Side-chain substitutions in a minibinder against arsenate reductase

The target was an arsenate reductase from Cytophagales, or possibly one domain of it. The site considered here was a largely helical surface, with lysine and arginine set among hydrophobic side chains.

Target sequence: MVWYKKIFMEKHSKEIKLITHHKKSFDKKAMGYAKLTPNAVQEVNLDETKLTPRMIKEIVDELGIEINDIVDRDSDLFKNEYEGVDLSKDDWLKVLSEKSELLKTPIVLSNNESFIVDTPSRLLEFREKYFKTETK

Starting minibinder, 65 residues: NPAAEARREILEMIRLMIEGMPKPVQDRVLRLAKERFKENEEFDDEGERRLLREVLRIIEEAEQQ

Here is the predicted structure of the unmutated complex.
């Protein structure tokens, strides 16, 4: 196996990975909350790091979604270059690996639950779940 | 200057956390952040975490009204 267990996942029950585009305001807001518990959160910043096609496949599988559901169809890159383009799953994995701007972010990966933070209410759920546990 | 850069990043995160809240709440949070930066000129993760916890407490108080 080329990578550890599940990609980026730790065995510790309280640890999470937060996959971000750190330049996005919404993702910075999520990181602001995440810094309340620095022992429990590892950021994977896609502005500085690329994911392999295999890692993206594992993320999609962990989220329990289809490959098309992780594509940010509202991004400028998608609208300019990929609107109306029909790609296979394997081709999407390669494209997303090369052009991380097309990935929906932030993504929460944890032992308990993994999900895309795609709304303000999901962000509040993230805050309450991890902050509340930290404070007793 | 790494400390100054860290302060700007944290302040940007704070501004995003309080975005859309009433002006008095935003002003209170920003004043608090500036005071804590004066008290702790060195960048460290513990001071950062304490500031963000104080900010969250103010946010939660505002949300309770």
């Amino acid at each position: 196996m080329v990578w550890y267990k599940k990609i980026f996942m730790e065995k510790h029950s309280k640890e999470i990975k937060l996959i971000t585009h750190h330049k996005k305001s919404f993702d910075k807001k999520a990181m602001g909350y995440a810094k309340l518990t620095p022992n429990a959160v590892q950021e994977v910043n896609l502005d500085e790091t690329k994911l392999t096609p295999r890692m993206i496949k594992e993320i999609v599988d962990e989220l329990g979604i289809e490959i098309n559901d992780i594509v940010d169809r509202d991004s400028d890159l998608f609208k300019n270059e990929y609107e109306g383009v029909d790609l296979s799953k394997d081709d999407w994995l390669k494209v997303l690996s090369e052009k991380s701007e097309l990935l929906k972010t932030p993504i929460v990966l944890s032992n308990n639950e993994s999900f895309i933070v795609d709304t303000p209410s999901r962000l509040l759920e993230f805050r309450e779940k991890y902050f509340k546990t930290e404070t007793k | 200057n790494p400390a100054a850069e860290a302060r700007r990043e944290i302040l940007e995160m704070i501004r995003l956390m309080i975005e859309g809240m009433p002006k008095p709440v935003q002003d209170r949070v920003l004043r608090l952040a500036k005071e804590r930066f004066k008290e702790n000129e060195e960048f460290d993760d513990e001071g950062e975490r304490r500031l963000l916890r104080e900010v969250l407490r103010i946010i939660e108080e505002a949300e309770q009204q």

All structures were computer models, and every effect on binding was predicted from their interfaces rather than measured. Each mutant was made from the template, meaning the best design so far. Substitutions always refer to the binder.

1. The first mutant combined M17V in helix 1 with L52Y and R53L in helix 3. The starting design had no reliable placement on the target, so the original residues had no assignable partners. The mutant underperformed in silico and was not reliably placed either.

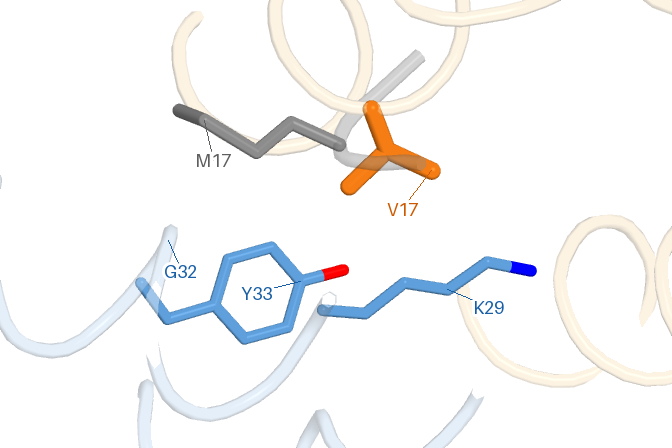
M17V near target K29, G32 and Y33, with the old side chain gray, the new one orange and target residues blue. Each close-up shows one of several predicted models, with close polar atoms joined by dashes; the text follows the consensus of the predictions, so the two can differ.

2. E9L exchanged a helix 1 carboxylate for a hydrocarbon side chain, while E60D shortened an acidic residue in helix 3. Predicted affinity fell. Aspartate suits helices less well than glutamate, which may have contributed.

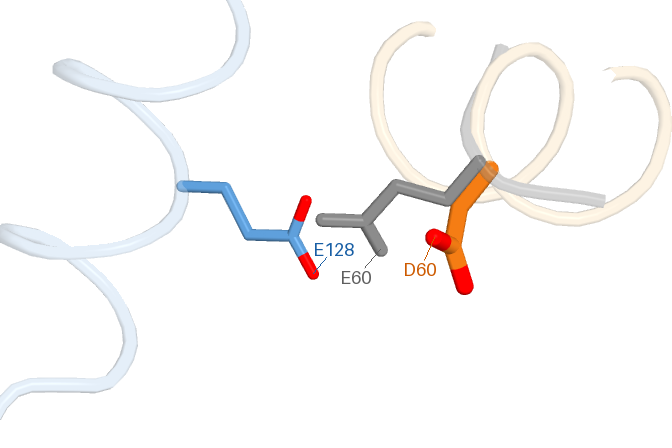
E60D near target E128, with the old binder superimposed on the new pose.

3. In helix 3, L52K put a charge in place of leucine, and E60Q replaced an acid with its neutral amide. The pair was predicted to be deleterious. Both made the binder more positive, plausibly a poor match for a lysine-rich site.

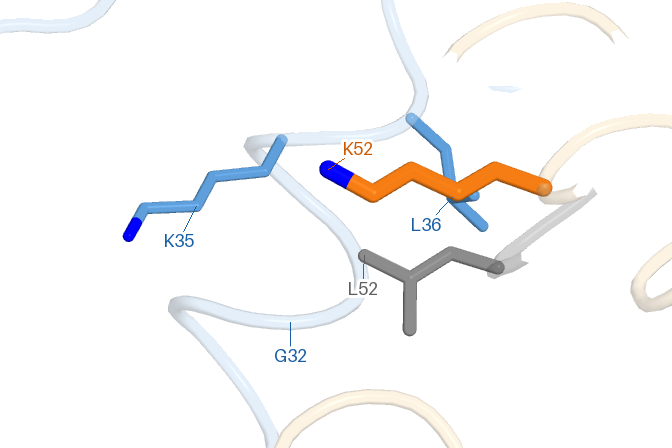
L52K beside target G32, K35 and L36.

4. E48A, L52A and E60D each shortened a side chain in helix 3. The result was a predicted loss. The binding geometry remained uncertain, so contacts could not explain it.

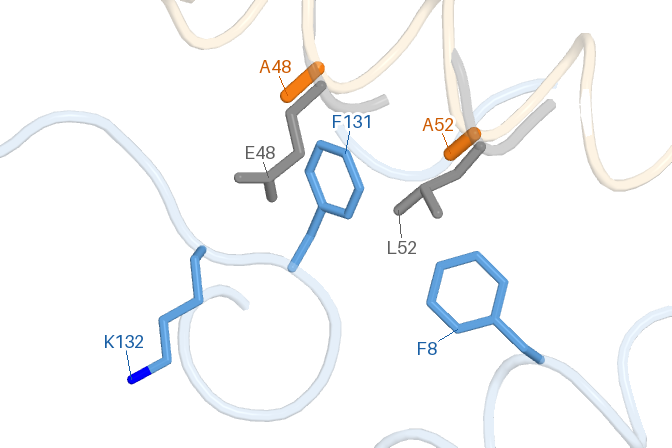
L52A and E48A with target F8, F131 and K132, the old binder overlaid on the new pose.

5. E12R reversed a charge in helix 1, and R49W replaced a helix 3 arginine with a bulky indole. Together they were predicted to diminish binding. No dependable interface emerged to distinguish the effect of charge from that of size.

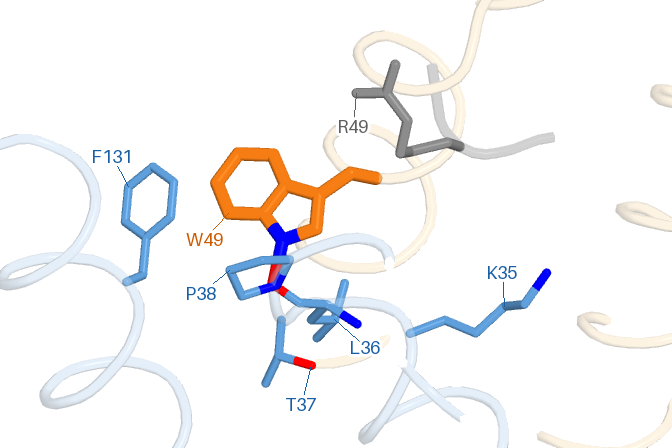
R49W with target K35, L36, T37, P38 and F131.

6. E9Q and R49Y each removed a charge, while M13I exchanged a flexible helix 1 methionine for a β-branched residue. This mutant underperformed the template in silico, with its position on the target unresolved.

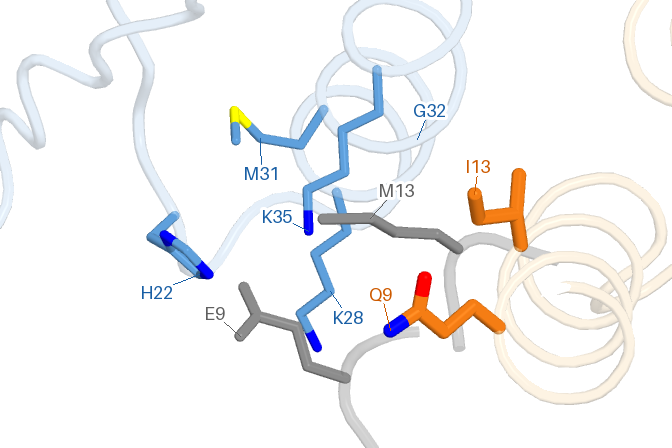
M13I and E9Q near target H22, K28, M31, G32 and K35.

7. E9M and L16M placed methionines in helix 1, replacing an acid and a branched hydrophobic residue. Predicted affinity declined. Flexible nonpolar side chains at these positions were apparently not enough to settle the binder on the target.

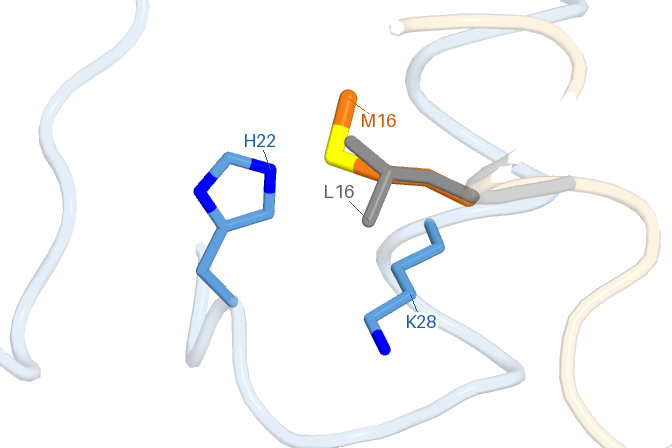
L16M near target H22 and K28, with the old binder superimposed on the new pose.

8. E9F introduced an aromatic ring into helix 1, and E12D shortened the acid one turn away. A predicted loss followed, without trustworthy contacts to account for it. The starting design was still the template.

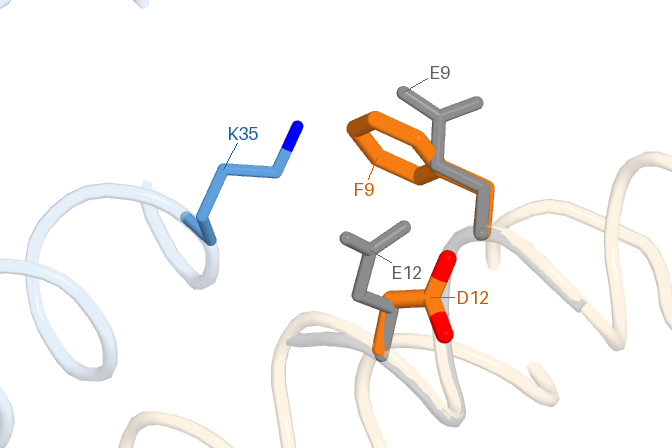
E9F and E12D with target K35, the old binder overlaid on the new pose.

9. M21Y in a loop was combined with R53A and L56M in helix 3, all at positions without assignable partners. The mutant outperformed the starting design in silico and became the template. It adopted a well-defined pose in which binder M56 lay against target Y33, L36 and R127, whereas binder Y21 only grazed target R127 and binder A53 only grazed target L36. Methionine can bend to fit among aromatic and aliphatic groups, making L56M a plausible contributor, although no mutant isolated it.

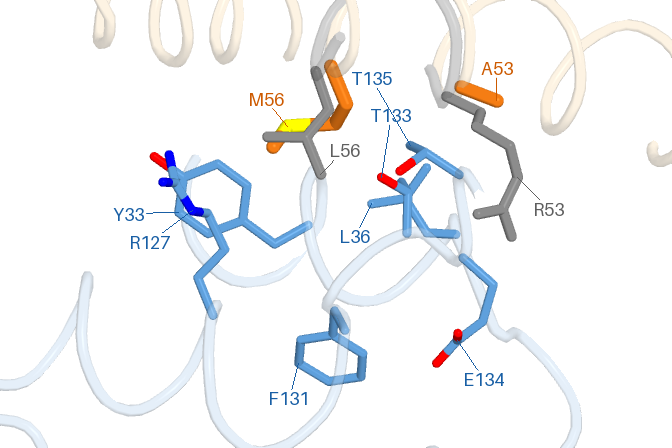
L56M and R53A with target residues including Y33, L36, R127 and F131.

10. L16F and R49Y introduced aromatic rings. The leucine had rested against target S25, K28 and K29, and the arginine had brushed target K35, L36 and P38. Predicted affinity fell sharply, and the defined pose disappeared. Crowding at position 16 was one possible cause, but the change at 49 could also have been responsible.

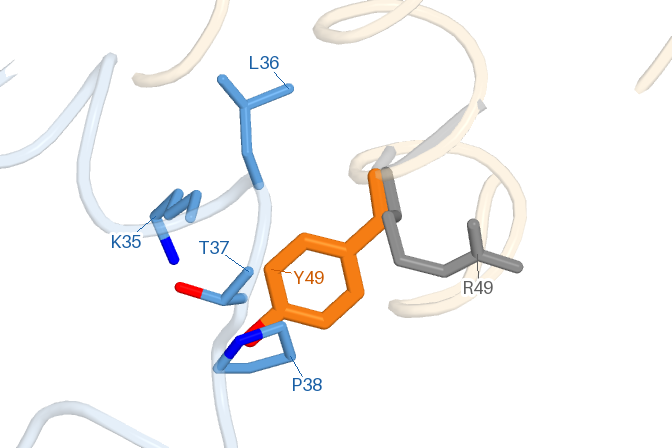
R49Y near target K35, L36, T37 and P38, with the mutant overlaid on the template's pose.

11. M13Q, R49E and I59Y were made together. The methionine had packed against target K28, M31, G32 and K35, while the arginine lightly touched target K35, L36 and P38, and the helix 3 isoleucine just reached target R127. The combination was predicted to be strongly deleterious, and the binder could no longer be placed reliably. A polar amide may have suited the methionine's niche poorly, though the other substitutions confounded that reading.

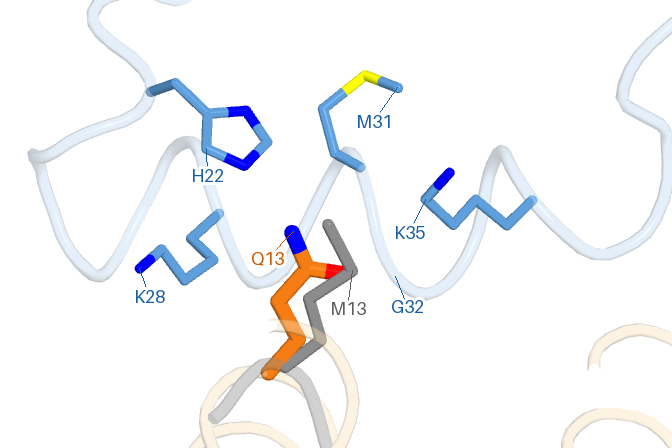
M13Q among target H22, K28, M31, G32 and K35, with the mutant overlaid on the template's pose.

12. M17H, A53F and E60K altered helices 1 and 3. The methionine had covered target G32 and Y33, the alanine had skimmed target L36, and the glutamate had hydrogen-bonded to target T133. There was a large predicted loss, with no credible pose. A polar imidazole on a packing surface, extra ring bulk and a charge reversal were all possible liabilities.

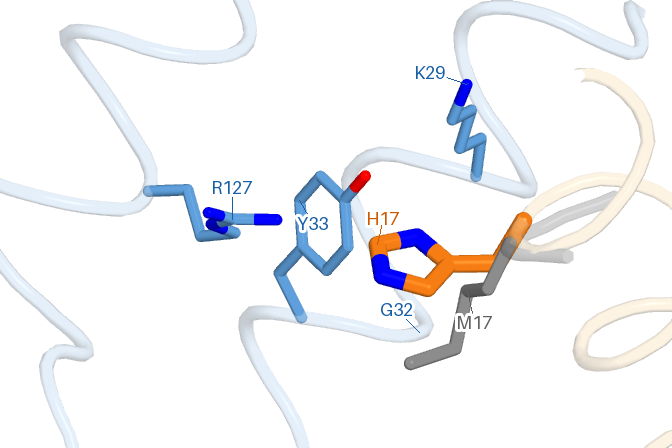
M17H near target K29, G32, Y33 and R127, with the mutant superimposed on the template's pose.

13. E9K and I10V changed neighbors in helix 1. The glutamate had formed a hydrogen bond with target H22 and a salt bridge with target K28, and the isoleucine had leaned on target K35. The mutant underperformed badly in silico and lost its defined placement. Lysine at position 9 probably turned an attraction into a repulsion, while the shorter valine may have weakened packing.

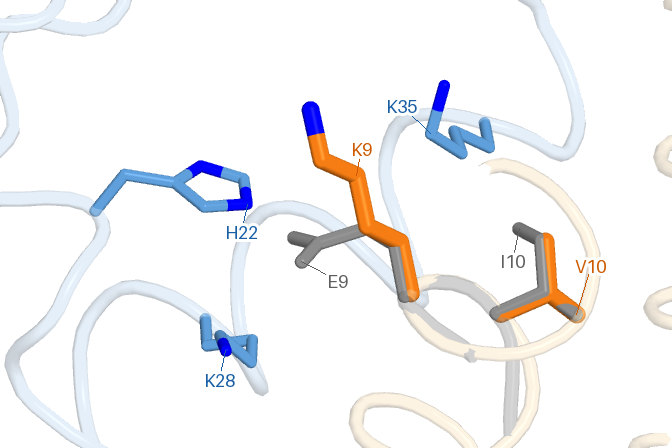
E9K and I10V with target H22, K28 and K35, the mutant overlaid on the template's pose.

14. L16A and M17L changed neighbors farther along helix 1. The leucine had contacted target S25, K28 and K29, and the methionine target G32 and Y33. Predicted affinity rose greatly, and both substitutions entered the template. Binder A16 packed against target K28 and K29 and made a backbone hydrogen bond to the latter, while binder L17 spanned target K29, G32 and Y33. Elsewhere, binder E19 gained a hydrogen bond to target S25, and binder M13 lost its contact with target K28. A small residue beside a branched hydrophobic one may have let the helix seat more snugly, but their contributions were not separated.

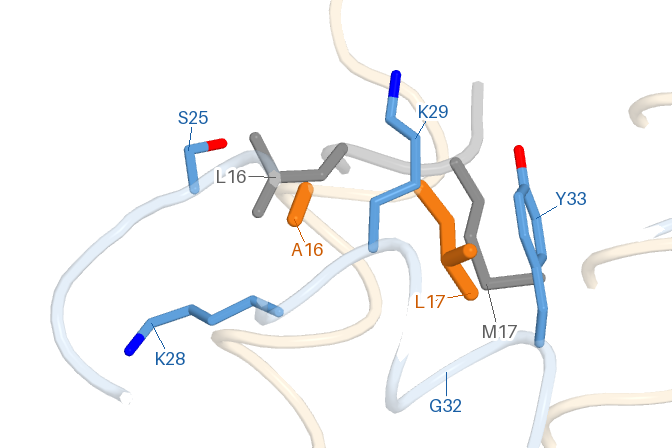
L16A and M17L with target S25, K28, K29, G32 and Y33.

15. G47L and A53R enlarged residues in helix 3. The glycine had made no persistent target contact, and the alanine had only grazed target L36. The pair was predicted to boost binding and was carried forward. The restored arginine packed against target L36 and hydrogen-bonded to its backbone, a dual role suited to a long side chain with a polar tip. Binder L47 found no steady partner, but replacing glycine may have stabilized the helix. The result suggested that R53A had merely accompanied the useful changes in mutant 9.

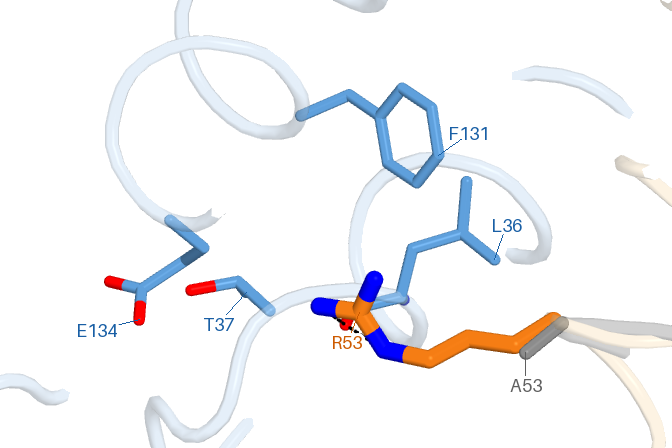
A53R beside target L36, T37, F131 and E134.

16. A16K, E19H and E63L were combined. In the template, the alanine sat against target S25 and K28, loop residue E19 hydrogen-bonded to target S25, and helix 3 residue E63 formed a salt bridge with target R127. Predicted affinity dropped steeply, and no reliable pose remained. Removing acids and adding lysine likely opposed the site's positive charge. Size may also have mattered, since methionine and phenylalanine at position 16 had likewise appeared in losing mutants.

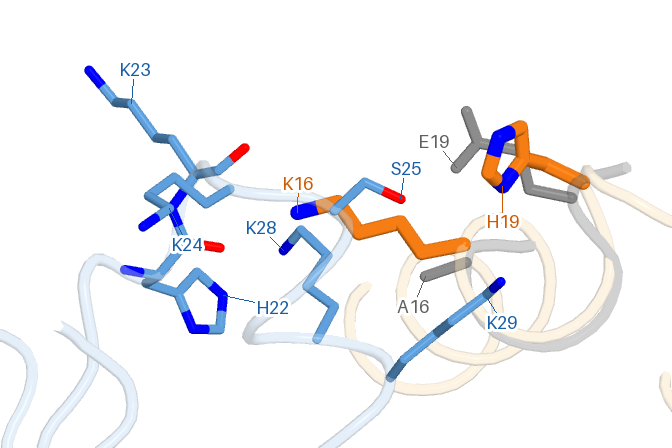
A16K and E19H near target H22, S25, K28 and K29, with the mutant overlaid on the template's pose.

17. L52I and E60K both lay in helix 3. The leucine had made glancing contact with target G32, K35 and L36, and the glutamate had rested on target F131. The substitutions were predicted to diminish binding greatly and were not kept. Binder I52 packed against target K35 and L36, and binder R49 gained hydrogen bonds to the backbone of target K35 and T37. However, binder K60 had no steady partner, and binder R53 lost its hydrogen bond to target L36. Target R127 also lost both its packing with binder M56 and its salt bridge with binder E63. The new lysine may have been repelled by that arginine, or the β-branched isoleucine may have shifted the helix. The new contacts apparently did not compensate.

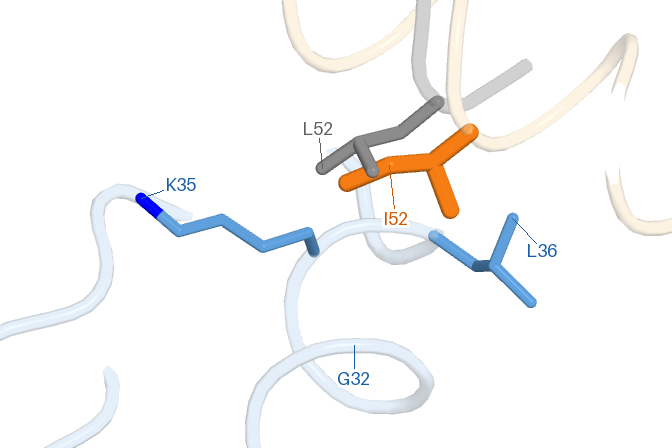
L52I beside target G32, K35 and L36.

The best design was mutant 15, which far outperformed the start in silico and had a confidently modelled interface. It carried L16A, M17L, M21Y, G47L and L56M, with position 53 returned to arginine.

Final sequence: NPAAEARREILEMIRALIEGYPKPVQDRVLRLAKERFKENEEFDDELERRLLREVMRIIEEAEQQ

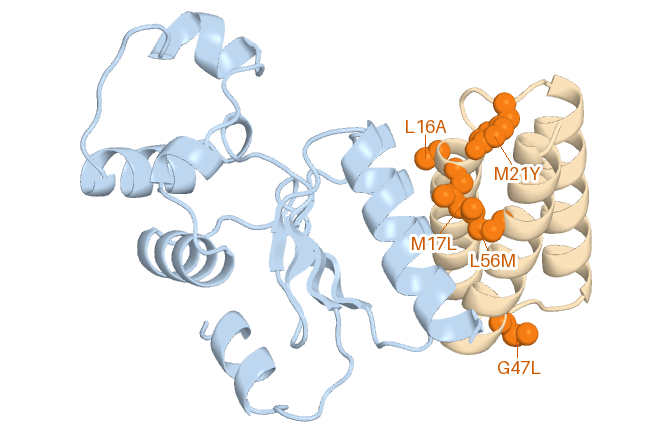
The final complex, with the target pale blue, the binder pale orange and side chains that differ from the start as orange spheres.

For this target, the predictions favored two helices presenting a hydrophobic center bordered by acids. On binder helix 1, that meant a small alanine at 16 against target S25 and K28, with nonpolar methionine at 13 and leucine at 17 around target G32. On helix 3, it meant a flexible methionine at 56 against target Y33, L36 and R127, and long arginines at 49 and 53 over target L36. Binder glutamates completed the modelled interface: E12, E48 and E63 paired with target K28, K35 and R127, respectively, binder E9 and E19 hydrogen-bonded to target H22 and S25, and binder E60 lay on target F131.

The predictions disfavored replacing these acids, especially with lysine at 9 or 60, as well as large residues at 16, polar residues at 13 or 17, and aromatic rings at 49 or 53. Every mutant altered at 52 also underperformed in silico. Because all substitutions were tested in combination, each of these preferences remained an inference.